Designing a minibinder against a Streptomyces RICIN domain-containing protein

The target is a RICIN domain-containing protein from Streptomyces.

Target sequence: MSSTLTRLASGVAALTAAVTFPVVTASPAAAEDSVQLQTGPKKCLEIKDGSSEDNAPLQQNSCSGEDWQRFTFEKSASGYEIKTFAGKCLMLGGQGRREGSPIVQNPCDKPSFHKDFRLHAQGDLVAIALYGFFLQVKDYSTLNGAPVVLERPAIDGSVQIFKRVK

Starting binder: MKKPKDLKDYFEAEKEFWKLLDEYFEKYGSPKGHKGIKSWKDLTDKQLSKLIDAFFRKLKKGEDPDDLDDIFKVL

Computed backbone of the complex, before any changes:
């Protein structure tokens, strides 16, 4: 039996025994290393509607402190995976890598070139790239519900910078 | 081009990659051995990923990444 987010459930070796958890529920925002990703208008990136489903899109919304506005950056062999509250990976949305392609969450068992981001960081500021395209709120919108998409480097790079807030 | 030091330098490096790639296709049409590749849009996601990774590997080593013929060898 066990119970810490990372490490609680595995402890009982055995017998009548042992139901192990790590209970990783839909609440990984309590994960120690999660951050909000704040946009220029001081809004937050989130998984739309707090959905745990595959293909749920990444969007901008008012910062609420909810778990679906928190992300964990995990180093991989090819870059960084960005984990959502649902334990899924941010990645390119299903239609391809064209400019304007959405970012969604899906299981992390997909090819690295769809989900392993290059991070360019300076302090708490980060630009997030997938093979030469940057995450950006579509059309530089300041509105709630604006989707996050991939774009080539913008002339004004500030629209492609997010602030990591613990 | 200089080794990136800050966030602005990284943006400029990504912009330079795209500029060099576009100019390469304009000047030469296709990479050697890849006649079906006439623009970045003909690259698969995996191929484009390999090219930009090679570009940044050279940049981080202090090598000159401007010779895209070398970089195209990773395909």
């Amino acid at each position: 039996m066990s119970s810490t987010l990372t490490r609680l459930a595995s402890g009982v070796a055995a017998l009548t025994a042992a139901v192990t958890f790590p209970v990783v529920t839909a609440s990984p925002a309590a994960a120690e290393d999660s951050v909000q990703l704040q946009t220029g208008p001081k809004k937050c990136l989130e998984i739309k509607d707090g959905s745990s489903e595959d293909n749920a899109p990444l969007q901008q919304n008012s910062c609420s402190g909810e778990d679906w506005q928190r992300f964990t950056f995990e180093k991989s062999a090819s870059g960084y995976e960005i984990k959502t509250f649902a334990g899924k990976c941010l990645m390119l949305g299903g239609q391809g890598r064209r400019e304007g392609s959405p970012i969604v969450q899906n299981p992390c068992d997909k090819p690295s070139f769809h989900k392993d981001f290059r991070l360019h960081a300076q302090g708490d500021l980060v630009a997030i790239a997938l093979y030469g395209f940057f995450l950006q709120v579509k059309d530089y919108s300041t509105l709630n519900g604006a989707p996050v998409v991939l774009e080539r480097p913008a002339i004004d790079g500030s629209v492609q910078i997010f602030k990591r807030v613990k | 081009m200089k080794k990136p030091k800050d966030l602005k330098d990284y943006f400029e490096a990504e912009k330079e990659f795209w500029k060099l790639l576009d100019e390469y296709f304009e000047k030469y049409g296709s990479p050697k051995g890849h006649k079906g590749i006439k623009s970045w849009k003909d690259l698969t996601d995996k191929q484009l990923s390999k090219l930009i990774d090679a570009f940044f590997r050279k940049l981080k080593k202090g090598e000159d990444p401007d010779d895209l013929d070398d970089i195209f060898k990773v395909l």

All structures and binding outcomes here are computer predictions, with nothing measured in the lab.

L7K + D53V in the binder: predicted to be a far poorer binder than the running best, which is the starting design. L7, in the binder's first helix, nestles against target H120, Q122 and I161, while D53, in the second, forms a salt bridge with target R118. The variant has no reliable pose. Burying a lysine's charge or losing the salt bridge could each be responsible.

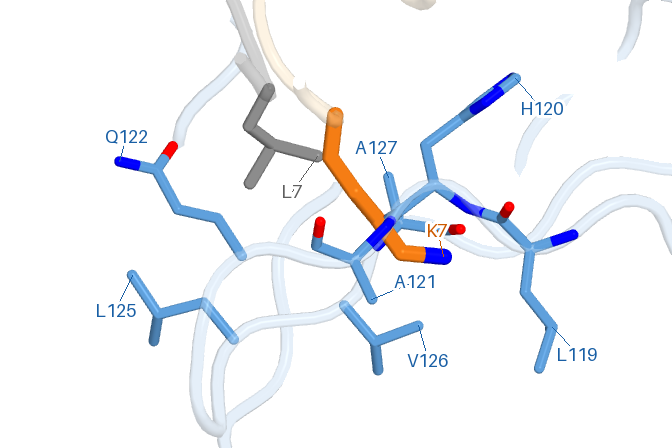
L7K, laid onto the earlier design's pose, near target H120, Q122 and L125, with the old side chain gray, the new one orange and target residues blue. In every panel, a dashed line is a polar contact in that particular model; the text goes by what most predictions agree on, which may be fewer bonds.

With F11T + E14S, predicted binding is diminished. In the first helix, F11 covers target A127, F134, G157, Q160 and I161, whereas the small, polar threonine only grazes P153. Serine gives up E14's salt bridge to target R118 and hydrogen bond to H120, and sits against F134 and P153. Either loss could matter, and both substitutions are dropped.

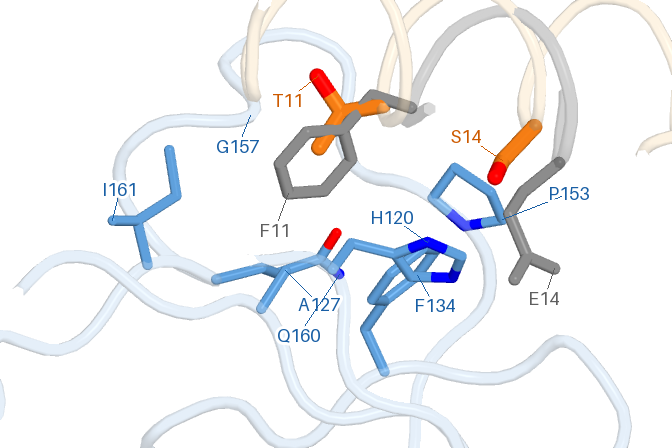
F11T and E14S among target H120, A127, F134, P153 and I161.

The K15R + W40Y variant is predicted to bind better and becomes the running best. Arginine, in the first helix, keeps the lysine's contact with target P153 and its hydrogen bonds to the backbone of A154 and I155. Tyrosine, in the binder's loop, leans on target F133 as tryptophan did. Such similar contacts do not explain the gain.

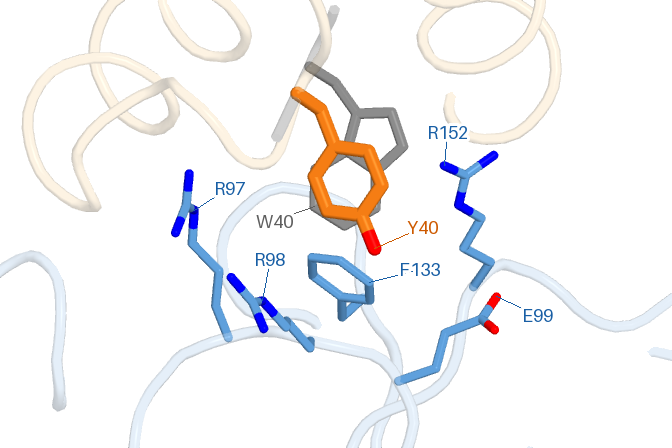
W40Y near target R98, E99 and F133.

Modelled engagement of the target by Y10M + Y40E is about unchanged, so the running best stays. Methionine takes over Y10's place against target H120, on the first helix. Glutamate at 40 trades the ring contact with target F133 for a salt bridge and a backbone hydrogen bond to R98, suggesting that the loop has more than one way to meet the target.

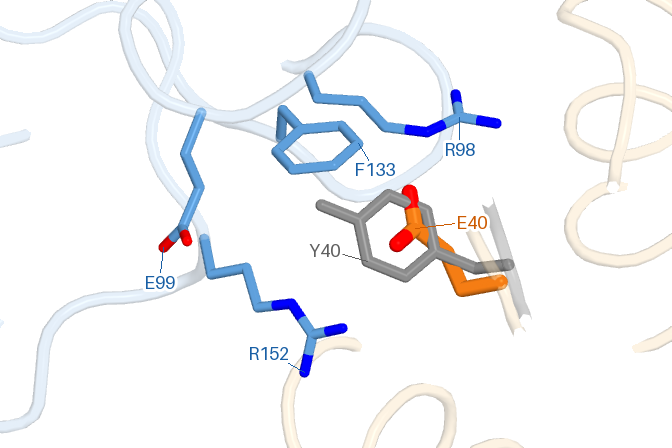
Y40E near target R98, E99 and F133.

R15V + F56S is expected to be a much worse binder, with no dependable pose, and is discarded. Valine's side chain cannot donate the hydrogen bonds that R15 offers the target backbone. Serine removes the second-helix ring that lay against target R118, and that ring may also support the binder's own fold. The two effects cannot be separated.

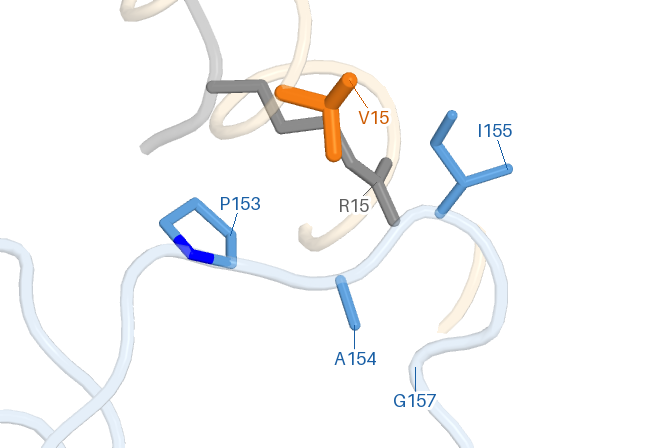
R15V beside target P153, A154 and I155.

D22Y + S49N in the binder: predicted to be weaker than the running best. Tyrosine abolishes the salt bridge from the first helix to target R152 and finds no lasting contact, while binder W18 also loses touch with R152. In the second helix, asparagine keeps S49's contact with target Y131 and adds F113. The lost charge pair looks the likelier cause, and neither substitution is kept.

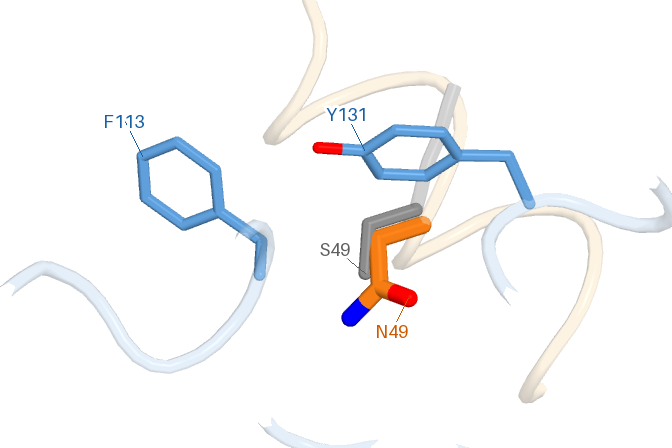
S49N beside target F113 and Y131.

In the presence of R15Q + K46R, modelled binding appears reduced, so the pair is dropped. Glutamine still meets target P153 and hydrogen bonds to the A154 backbone, but loses the bond to I155. Arginine at 46, in the second helix, rests on target F113 as lysine did. A long, basic side chain at 15 may suit these backbone carbonyls better than a shorter, neutral one.

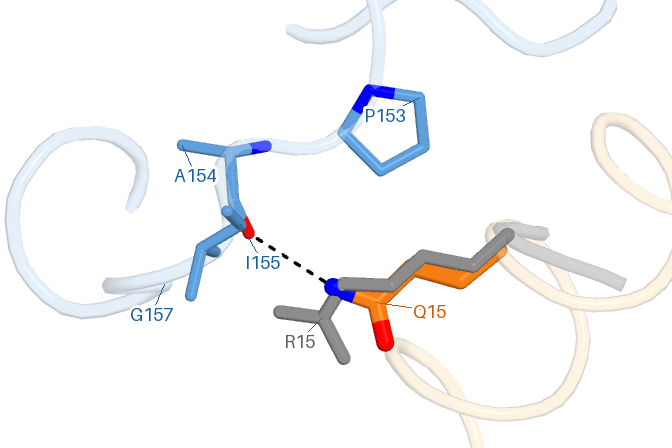
R15Q beside target P153, A154 and I155.

Compared with the running best, D6N + E14S is predicted to bind better, and it is carried forward. Residue 6, in a loop ahead of the first helix, only brushes target Q122 either way. S14 again gives up the bonds to target R118 and H120 and lies against F134 and P153. Binder R15 now presses against target I155, and binder I52 reaches G132.

A small residue at 14 may let the helix settle closer, though removing negative charge at 6 could also help. Since E14S is acceptable here, F11T becomes the main suspect in the earlier pairing.

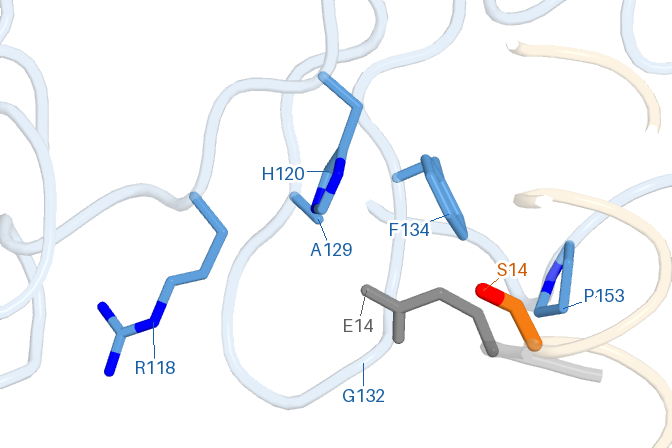
E14S among target R118, H120, F134 and P153.

With Y10T + I52V, predicted engagement strengthens, giving a new running best. By now Y10 hydrogen bonds to target H120 and touches F134, and threonine keeps only a packing contact with H120. Valine, in the second helix, meets target G132 as isoleucine did, and binder S49 picks up target F113. Less bulk may allow a closer fit, but the contacts give no clear explanation.

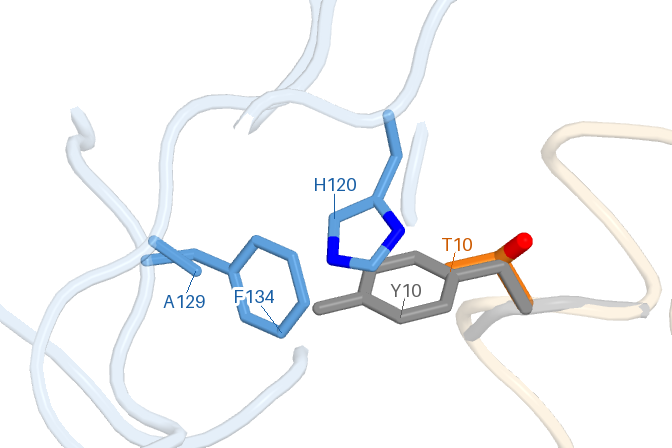
Y10T near target H120, A129 and F134.

N6D + V52L is predicted to bind worse and is set aside. Aspartate at 6 is as marginal to target Q122 as asparagine. Leucine reaches target Y131 as well as G132, but binder S49 loses F113. The larger side chain may nudge the second helix away, or the restored negative charge may be unfavorable.

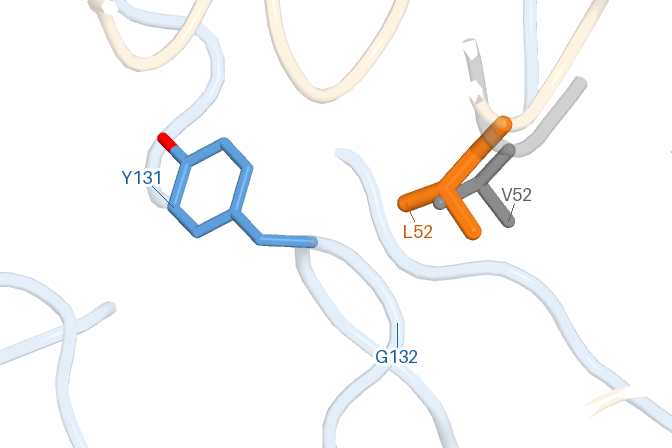
V52L against target Y131 and G132.

D45Q + K46I in the binder: predicted to be on par with the running best, which stays. D45, early in the second helix, currently forms a salt bridge with target R98 and a hydrogen bond with H114. Glutamine loses both and instead lies against R98, F113 and Y131. Isoleucine retains K46's contact with target F113. Packing seems able to stand in for polar bonds here.

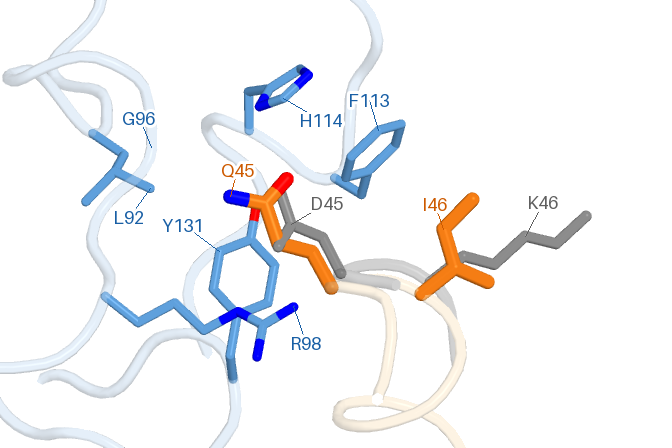
D45Q and K46I near target R98, F113, H114 and Y131.

Under L43F + S49D, predicted binding appears essentially unaffected, and the pair is not adopted. L43, in the binder's loop, makes a backbone hydrogen bond to target R98, whereas phenylalanine has no consistent contact. Binder Y40 loses its backbone bond to R98 too. Aspartate at 49 touches target Y131 instead of F113. These contacts appear to be negotiable.

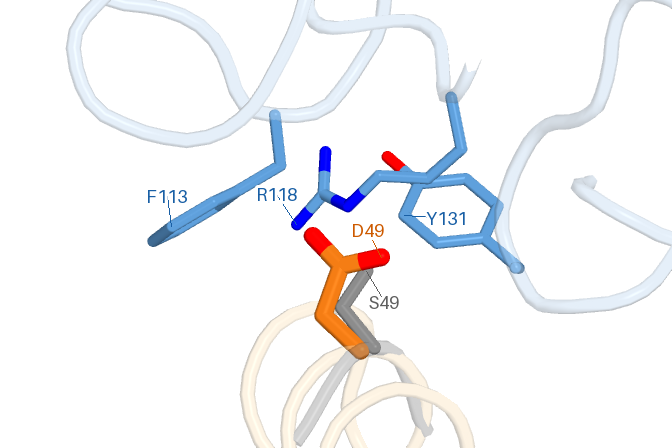
S49D near target F113, R118 and Y131.

The L7K + Y40W variant is judged far worse in predicted binding and is dropped. No trustworthy pose emerges. In the running best, L7 fits among target H120, Q122, L125 and I161, while Y40 hydrogen bonds to R98 and E99 and touches F133. The starting design docks with W40, and L7K has now accompanied both a helix and a loop substitution with the same result, so the lysine is the stronger suspect.

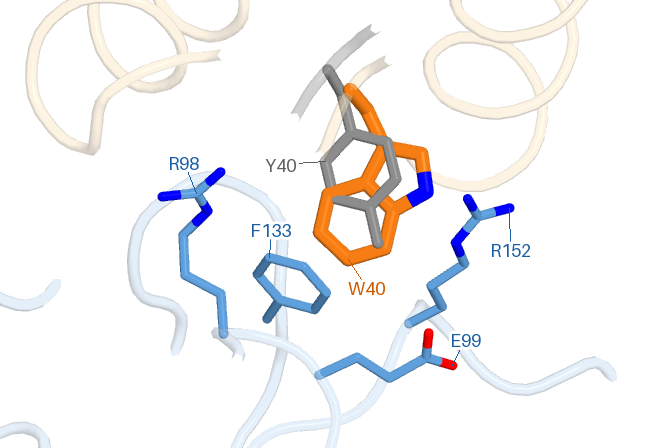
Y40W near target R98, E99 and F133.

Modelled engagement by F11L + S49N holds about steady, leaving the running best in place. Leucine preserves F11's contacts with target A127, F134, G157 and I161, missing only Q160. Asparagine at 49 meets target Y131 rather than F113. Set beside the threonine variant, this suggests that position 11 needs hydrophobic bulk but not necessarily a ring.

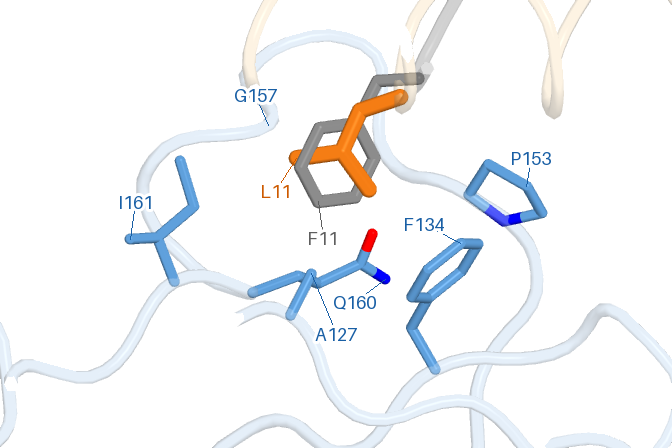
F11L among target A127, F134, G157, Q160 and I161.

L7V + K41D is expected to be a much worse binder and is not kept. Valine retains only target Q122, losing H120, L125, I161 and the backbone hydrogen bond to Q122. Loop residue 41 hardly reaches target R98 with either charge, though binder T44 loses its backbone bond there. The likelier explanation is that valine, although hydrophobic, is too short to fill leucine's place.

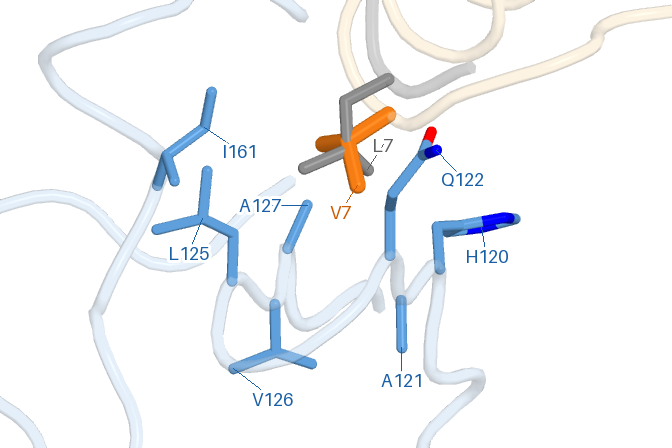
L7V among target H120, Q122, L125 and I161.

D45E + L48A in the binder: predicted to be comparable to the running best, which is retained. Glutamate gives up the bonds to target R98 and H114 and lies along L92, H114 and Y131. Alanine, in the second helix, loses L48's contact with target R98 and scarcely reaches Y131. Once again, this end of the helix seems forgiving.

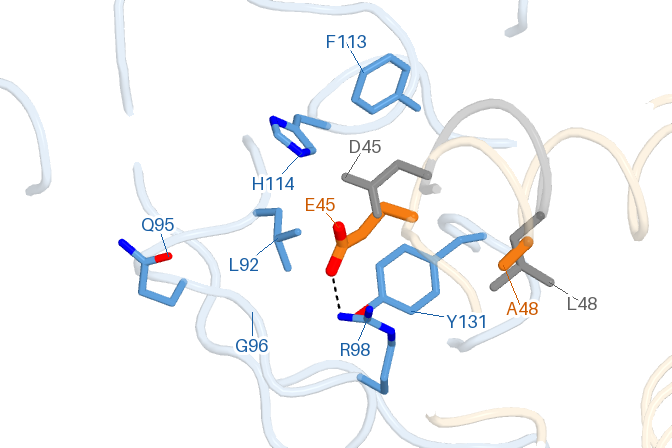
D45E and L48A near target L92, R98, H114 and Y131.

Given S14F + Y40W, predicted binding appears diminished, so neither is taken up. Phenylalanine adds target H120 and G132 to the serine's contacts, but binder V52 loses G132. Tryptophan keeps target F133 while giving up Y40's hydrogen bonds to R98 and E99, and binder T44 and L48 also let go of R98. Crowding at 14, a less well anchored loop, or both could account for the drop.

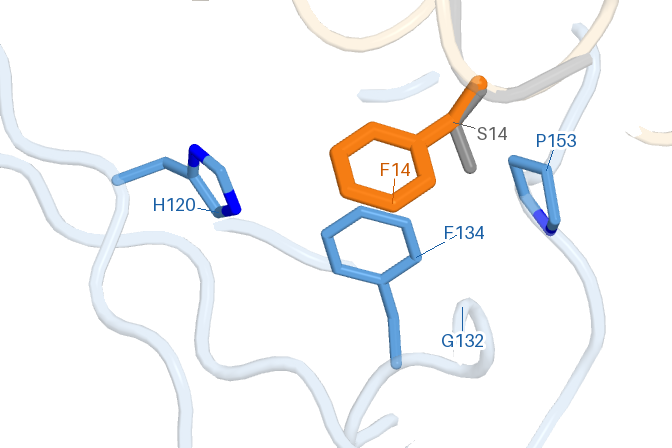
S14F among target H120, G132, F134 and P153.

The best design overall carries D6N + Y10T + E14S + K15R + W40Y + I52V. It has a confidently modelled interface and is predicted to bind far better than the start.

Final binder: MKKPKNLKDTFEASREFWKLLDEYFEKYGSPKGHKGIKSYKDLTDKQLSKLVDAFFRKLKKGEDPDDLDDIFKVL

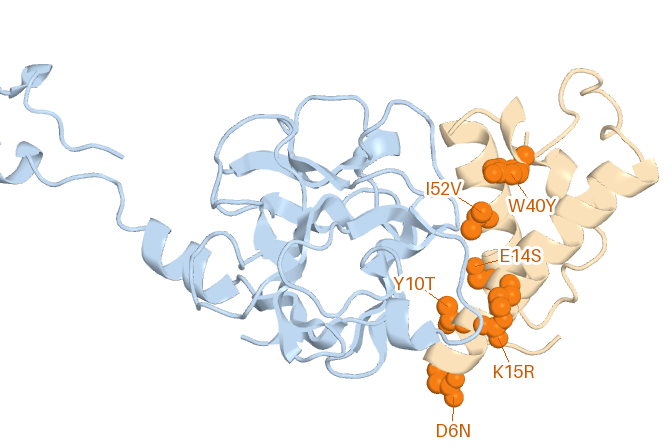
The final complex, with the target pale blue, the binder pale orange and the side chains that differ from the start as orange spheres.

Every substitution comes paired with another, so preferences at single positions are inferences. The predictions favor an interface carried by the binder's first helix: leucine at 7 against target H120, Q122, L125 and I161, phenylalanine or leucine at 11 over A127 and F134, and a long, basic residue such as arginine at 15 along P153 to I155. Binder W18, never varied, covers target G132, F133, R152 and P153, and D22 pairs with R152.

Around these anchors, the predictions favor small side chains, with threonine at 10, serine at 14 and valine at 52, along with asparagine at 6. Tyrosine at 40 suits target R98, E99 and F133, although glutamate is tolerated in one variant. Positions 43, 45, 46, 48 and 49 accept some variety. The changes to avoid are a charged or shorter residue at 7, a small polar one at 11, a shorter neutral one at 15, and added bulk at 14 or 52. Binder D22, D53 and F56 are safest left alone, since each is replaced only in a variant predicted to bind worse.